Interviewer: A lone methionine sits on a helix among leucines, alanines and scattered polar residues. That patch belongs to our target, an acetyltransferase from Gammaproteobacteria, and the binder is a nanobody.

The target sequence is: MHVVRADYCKTQHIQAISDLMLAYSSDVMGGGEALALEHCMNIAAGLDKYGHAYTLLAFDENGLPLGLATSILSYSTFKLQPVLNLHDFFVLEKVRGRGLAFMLLENLEVLAKELGCCKLSLEVLSNNEPAKRCYRRFGFEPYALAEEAGCAEFWQKVIH

The starting nanobody is: QVQLQESGGGLVQAGGSLRLSCAASGHTSSTRIMGWFRQAPGKEREFVGAILLRIGYTSYADSVKDRFTISRDNAKNTVYLEMNNLKPEDTAVYYCAAIREGYSSYREASDYEYWGQGTQVTVSS

Co-folded model of the target and the binder:
Amino acid sequence: MHVVRADYCKTQHIQAISDLMLAYSSDVMGGGEALALEHCMNIAAGLDKYGHAYTLLAFDENGLPLGLATSILSYSTFKLQPVLNLHDFFVLEKVRGRGLAFMLLENLEVLAKELGCCKLSLEVLSNNEPAKRCYRRFGFEPYALAEEAGCAEFWQKVIH
Amino acid sequence: QVQLQESGGGLVQAGGSLRLSCAASGHTSSTRIMGWFRQAPGKEREFVGAILLRIGYTSYADSVKDRFTISRDNAKNTVYLEMNNLKPEDTAVYYCAAIREGYSSYREASDYEYWGQGTQVTVSS
Repeated sequence: MHVVRADYCKTQHIQAISDLMLAYSSDVMGGGEALALEHCMNIAAGLDKYGHAYTLLAFDENGLPLGLATSILSYSTFKLQPVLNLHDFFVLEKVRGRGLAFMLLENLEVLAKELGCCKLSLEVLSNNEPAKRCYRRFGFEPYALAEEAGCAEFWQKVIH
Repeated sequence: QVQLQESGGGLVQAGGSLRLSCAASGHTSSTRIMGWFRQAPGKEREFVGAILLRIGYTSYADSVKDRFTISRDNAKNTVYLEMNNLKPEDTAVYYCAAIREGYSSYREASDYEYWGQGTQVTVSS
């Protein structure tokens, strides 16, 4: 098992991203709300055009894709340094428990250091205890200023 | 062109198990997803489960989750549906279906391009 930084123009990496994102969206959304096949084939090109995205791909010794970590570069105005936000993080169920999640996160931390980032960040659903356990073991912690201030929340407004 | 042939249907007692096979032939190298559907008399075809062939990811309808398992044999271009703890309400004609590269999802019958002829599964009480 090994981790590489995706080349968004390489056919093997485009297909790996497409397949893993289709599986990921099928798990998270539940069935009929999975991303369309064509949508998945366009993800790598979209990330490449955006220009501030990085995908790590895990492969087995035969070139089979096993997992991905896609991160988006943002910026801390308080630190004047970039922040690398883990946007998609997925490992196939059949290979979970083999340390692959940590291999991806370790490579993500190396990438963050190369980019001059002051931290890694992510959003995780509060009821996703397996993901939260993994992240805590790696050194992530919930963001909080003070106990009485509560926890940060992630809010959205859809633009039509 | 992809041709699909189901086999392994039959009569089984409630609580029993059955394994269906779907052999694919023709230009199978571009097939991305294979799915299983079923149709009881007087009802529409309903999704049972699917496998994303390149990476082996499987997805199931809630009604069969934890009882049914999809697997594949790449050497034989064959997908299997292992059905355990069968119930009378599982009685139906079971169809294998396939999607090549395309724009569709995979959980609706209208998403699938190629269909087998179906195999009858009957679960007696």

Designer: Every structure and binding outcome here comes from computation, not experiment. Each trial modifies the incumbent, the best design so far. Numbering runs sequentially along each chain, without an antibody scheme.

Interviewer: Is R32Y, in the binder's CDR1 loop, a gain, a loss or neutral?

Designer: Arg32 has no assignable contacts, since the starting design doesn't dock reliably. The prediction is a loss. The variant doesn't settle either, so contacts offer no explanation.

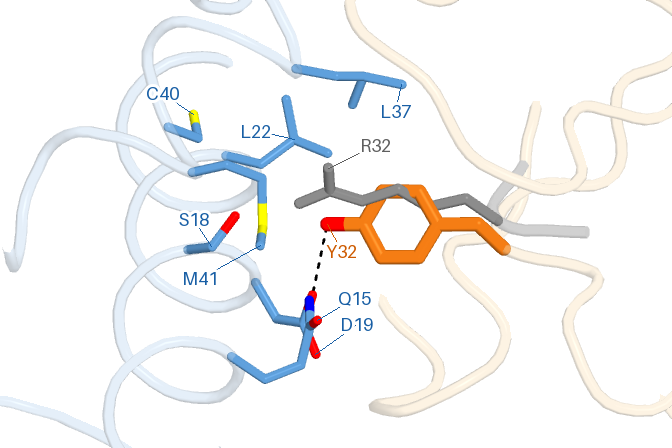
R32Y near target Gln15, Asp19, Leu22, Leu37 and Met41, with the old side chain gray, the new one orange and target residues blue. Here and below, any dashes link polar atoms that lie close in one sampled model; a bond that most other predictions lack is treated as absent in the text.

Interviewer: How should T31L compare with the incumbent?

Designer: Thr31, also in CDR1, likewise has no known partners. Predicted binding is greatly improved, and T31L is kept. The nanobody now docks, yet Leu31 makes no lasting target contact, so the effect may be indirect, perhaps through loop shape.

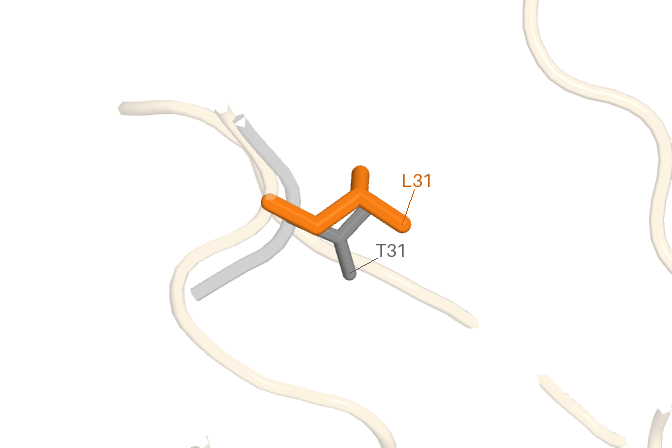
T31L, with no target residue close enough to draw.

Interviewer: What's the likely effect of L52K, S104N and Y106H together?

Designer: Leu52, in CDR2, rests against target Leu22 and Ala23. In CDR3, Ser104 shares a backbone hydrogen bond with target Leu37, while Tyr106 lies against target Leu22 and Ala34 and hydrogen-bonds to Ser26. A large loss is predicted. Reliable docking disappears. A charge on that greasy patch could be responsible, but no replacement is isolated.

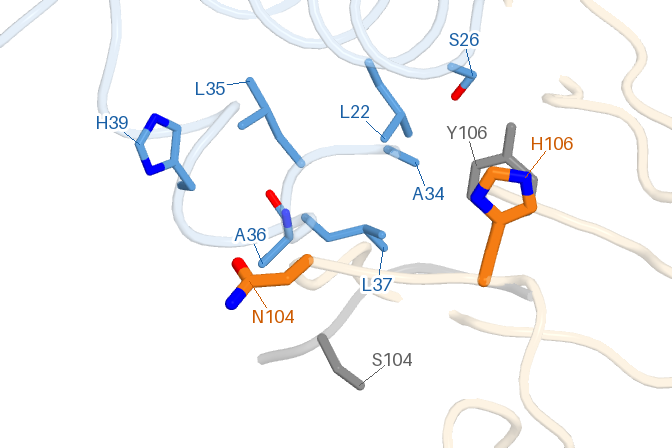
S104N and Y106H laid onto the earlier design's pose, near target Leu22, Ser26, Ala34 and Leu37.

Interviewer: Suppose I33M, Y103K and Y106S are introduced. What happens?

Designer: Ile33, in CDR1, contacts target Leu37; Tyr103, in CDR3, leans on target Glu38; Tyr106 sits as before. Binding is expected to weaken. Met33 only grazes target Leu22 and Leu37, Lys103 bonds backbone to backbone with Glu38, and Ser106 has no steady partner. Losing the ring at 106 may matter, though CDR2 contacts shift too.

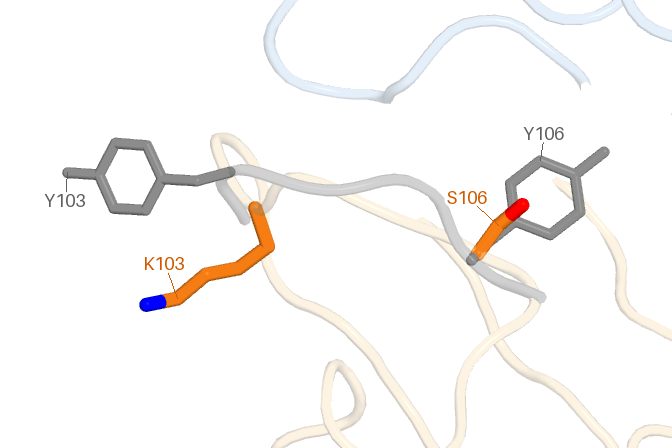
Y103K and Y106S, with the old binder laid onto the new pose and no target residue close enough to draw.

Interviewer: Gain, loss or neutral for G102W?

Designer: Gly102, in CDR3, hydrogen-bonds to the backbone of target Glu38. A large predicted loss. The variant finds no convincing placement, perhaps because the loop needs glycine's small size or flexibility.

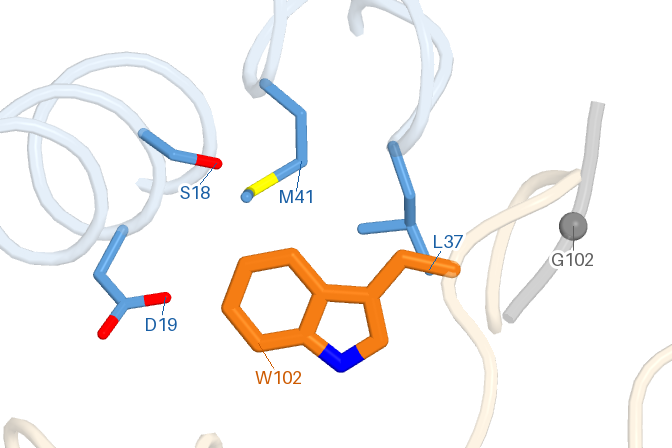
G102W beside target Ser18, Asp19, Leu37 and Met41.

Interviewer: What is expected of Y103K with E113D, relative to the incumbent?

Designer: Tyr103 rests on target Glu38, while Glu113, also in CDR3, has no stable contact. Modelled binding improves, and both are kept. Lys103 brushes target Ala36 and Glu38, and Asp113 stays unengaged. Lysine may suit the acidic neighbour, although no salt bridge appears and the credit can't be divided. Binder Arg72 also comes near target Lys94, a like charge.

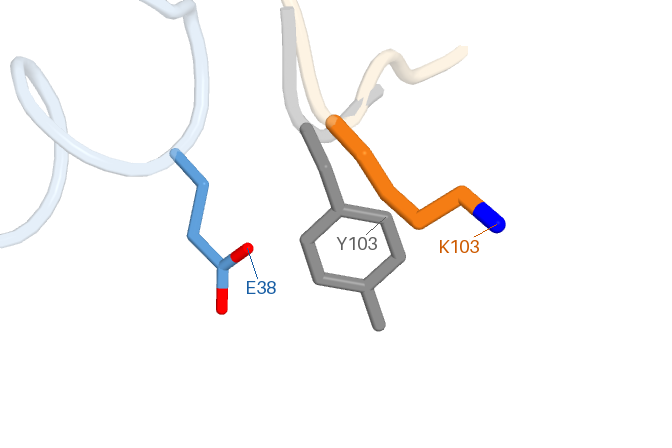
Y103K beside target Glu38.

Interviewer: What's the likely effect of R100S, S105T and D111S?

Designer: Of these CDR3 residues, Ser105 grazes target Leu37, and the others have no steady partners. A gain is predicted, and all three join the incumbent. Thr105 skims target Ala34, Leu35 and Ala36, while both new serines remain unengaged. Binder Arg72 no longer sits close to target Lys94, which might ease repulsion, but the contacts explain little.

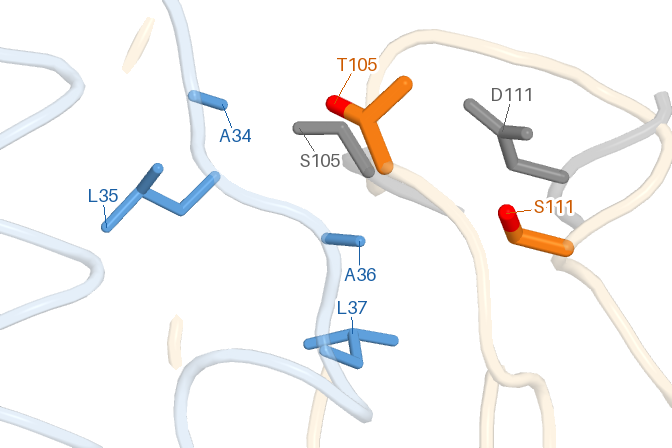
S105T and D111S, with target Ala34, Leu35, Ala36 and Leu37.

Interviewer: Suppose the binder takes Y57N and S104L?

Designer: Tyr57, in CDR2, covers target Ala23 and Ser26 and hydrogen-bonds to the Asp27 backbone; Ser104 has its backbone bond to target Leu37. Predicted binding weakens sharply. Leu104 keeps that bond, but Asn57 retains only Ala23, making the missing ring the likelier cause.

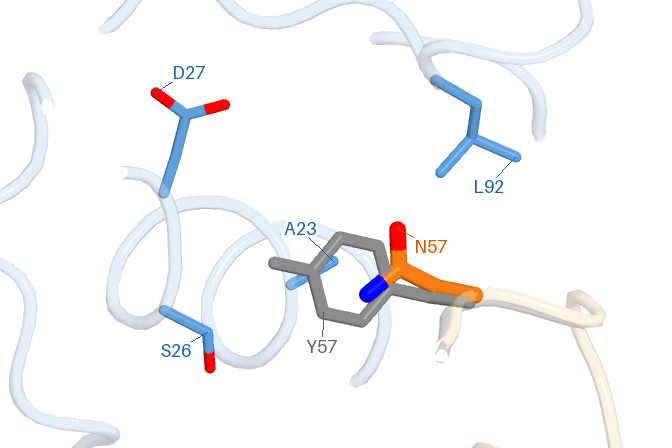
Y57N near target Ala23, Ser26, Asp27 and Leu92.

Interviewer: How would you label R32P, I55L and Y106V?

Designer: Arg32 now lies against target Met41. Ile55, in CDR2, nestles among target Asp19, Leu20, Pro65 and Leu92, its backbone hydrogen-bonded to Lys94. Tyr106 still meets target Leu22, Ser26 and Ala34. A large computed loss. No dependable pose remains. Proline might distort CDR1, or either other replacement might spoil the fit.

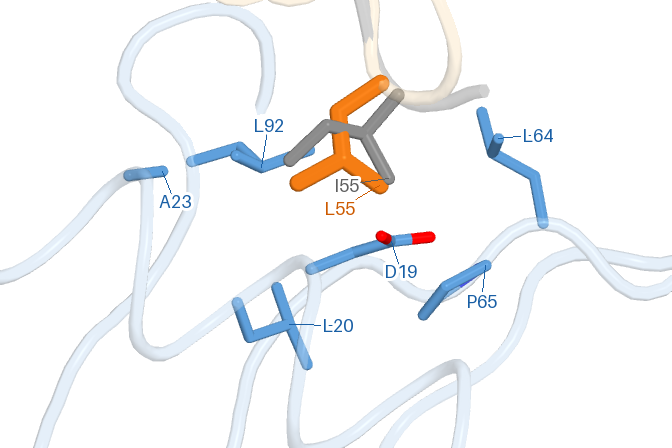
I55L among target Asp19, Leu20, Pro65 and Leu92.

Interviewer: How should Y57F with Y106K fare against the incumbent?

Designer: Both tyrosines combine ring packing with a hydrogen bond, Tyr57 to target Asp27 and Tyr106 to target Ser26. Binding is predicted to be badly impaired. Phe57 keeps the packing without the bond, and Lys106 keeps the bond without the packing. CDR3 also loses contacts with target Leu37 and Glu38. Tyrosine may be valuable because it does both jobs.

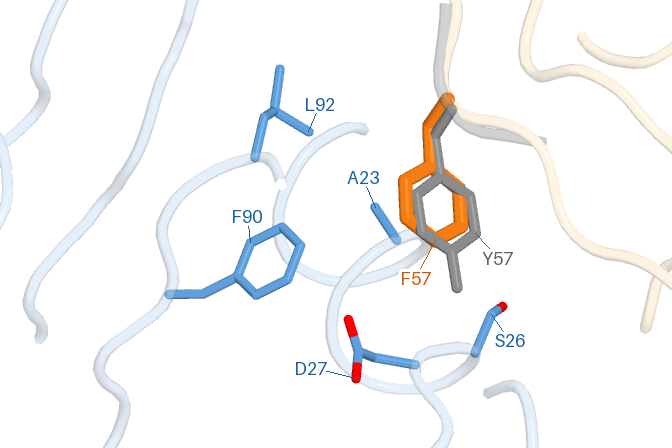
Y57F near target Ala23, Ser26, Asp27, Phe90 and Leu92.

Interviewer: What are G102Y and K103V likely to do?

Designer: In this incumbent, Gly102 brushes target Leu37, while Lys103 makes backbone bonds with target Leu37 and Glu38 and leans on the latter. A large loss is expected. The variant doesn't dock reliably. Bulk at 102 is again a suspect, though valine could also disturb the backbone pairing.

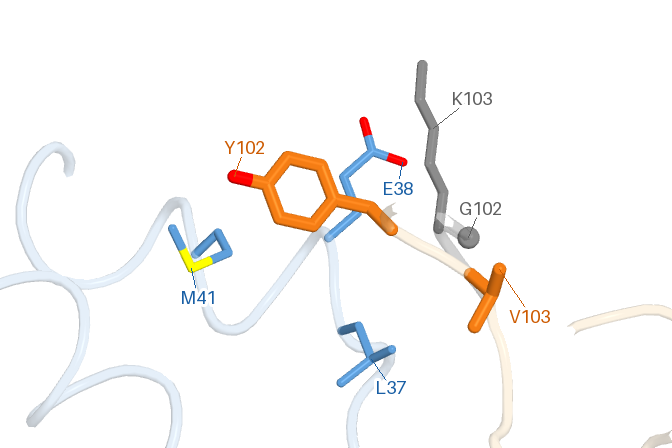
K103V and G102Y beside target Leu37, Glu38 and Met41.

Interviewer: What would happen with L52M and S104Y?

Designer: Leu52 contacts target Leu22 and Ala23, and Ser104 bonds to the target's Leu37 backbone. Modelled binding weakens. Met52 keeps both partners, but Tyr104 merely grazes target Ala36 and Leu37, and binder Lys103 loses its backbone bonds. Although binder Gly102 gains one, disturbed CDR3 pairing is a plausible cause.

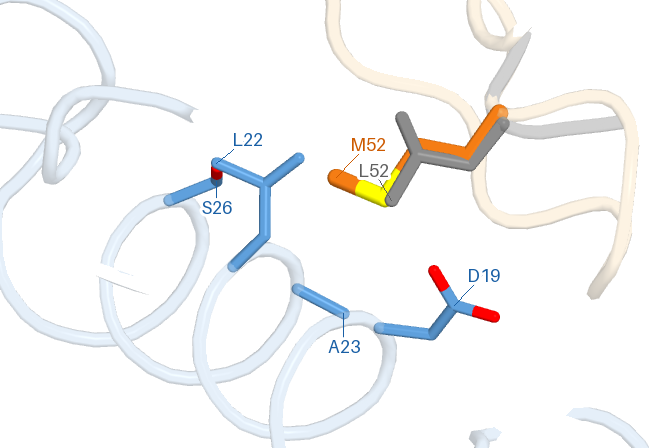
L52M near target Asp19, Leu22, Ala23 and Ser26.

Interviewer: Is K103F a gain, a loss or neutral?

Designer: Lys103 pairs with the backbone of target Leu37 and Glu38. A large predicted loss. Phe103 only skims those residues and Ala36. The ring may displace the loop, and it removes a positive charge beside the target's glutamate.

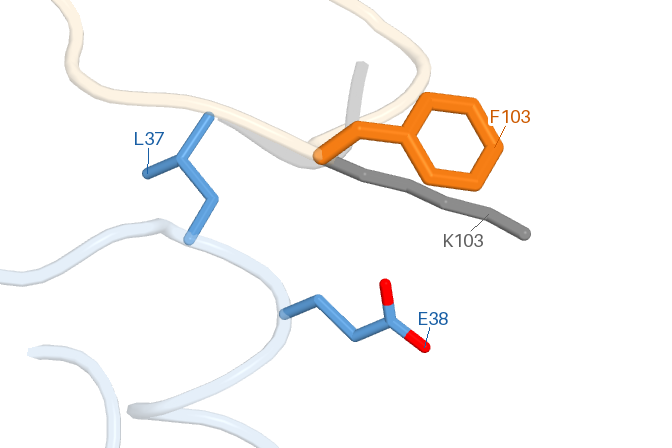
K103F beside target Leu37 and Glu38.

Interviewer: Where should Y57N, I99G and S104R stand relative to the incumbent?

Designer: Tyr57 engages target Ala23, Ser26 and Asp27. Ile99, in CDR3, presses on target Leu37, whose backbone Ser104 holds. Expected binding is much impaired. Asn57 keeps only Ala23, Gly99 loses contact, and Arg104 grazes target Ala36 and Leu37. Backbone bonds from binder 103 and 104 vanish, and new contacts elsewhere apparently don't compensate.

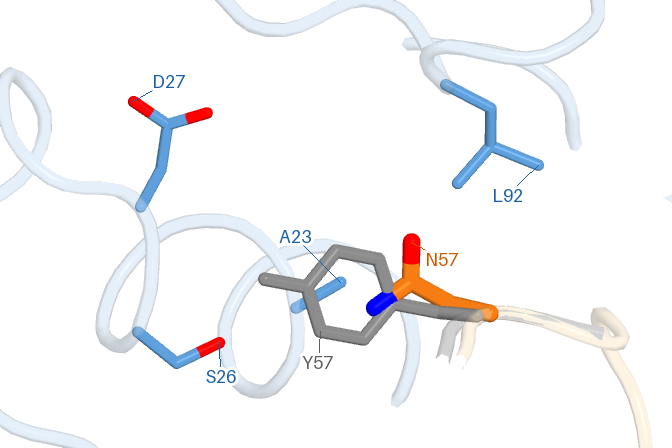
Y57N with target Ala23, Ser26, Asp27 and Leu92.

Interviewer: What's the likely effect of I55L alone?

Designer: Ile55 sits among target Asp19, Leu20, Pro65 and Leu92, bonded to Lys94. A large loss is predicted. Leu55 keeps all those partners, but binder Ile33 and Ile99 come off target Leu37, and binder Arg54 leaves target Gln15. Moving the side chain's branch point may tilt the whole nanobody.

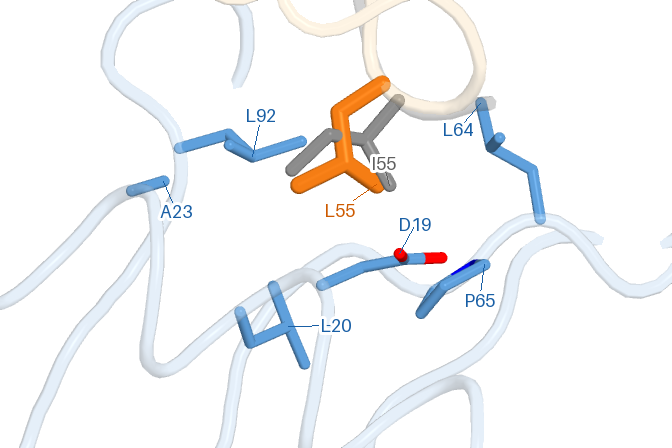
I55L surrounded by target Asp19, Leu20, Ala23, Leu64, Pro65 and Leu92.

Interviewer: Which design comes out best overall?

Designer: The one carrying T31L, R100S, Y103K, S105T, D111S and E113D. Its interface is confidently modelled, and it is predicted to bind far better than the start.

Its sequence is: QVQLQESGGGLVQAGGSLRLSCAASGHTSSLRIMGWFRQAPGKEREFVGAILLRIGYTSYADSVKDRFTISRDNAKNTVYLEMNNLKPEDTAVYYCAAISEGKSTYREASSYDYWGQGTQVTVSS

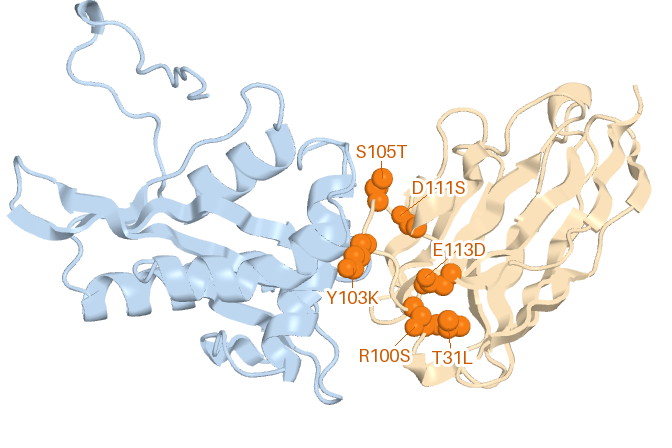
The final complex, with the target pale blue, the binder pale orange and side chains that differ from the start as orange spheres.

Interviewer: What does this target want from a binder?

Designer: The predictions favor closely fitted hydrophobic side chains edged with hydrogen bonds. In CDR2, that means isoleucine specifically at 55, a nonpolar residue such as leucine at 52, and tyrosine at 57. Binder Arg54 adds a salt bridge to target Asp19, though no trial varies it. Binder Ile33 and Ile99 cover target Leu37, and binder Arg32 meets the methionine, Met41.

In CDR3, they favor tyrosine at 106, and Gly102, Lys103 and Ser104 for backbone pairing along target Leu37 and Glu38. Binder Leu31 is favored despite lacking direct contact. They disfavor bulk at 102, phenylalanine at 103 and leucine at 55. Replacing Ser104 or either interface tyrosine also looks unfavorable, although that evidence comes only from combined replacements.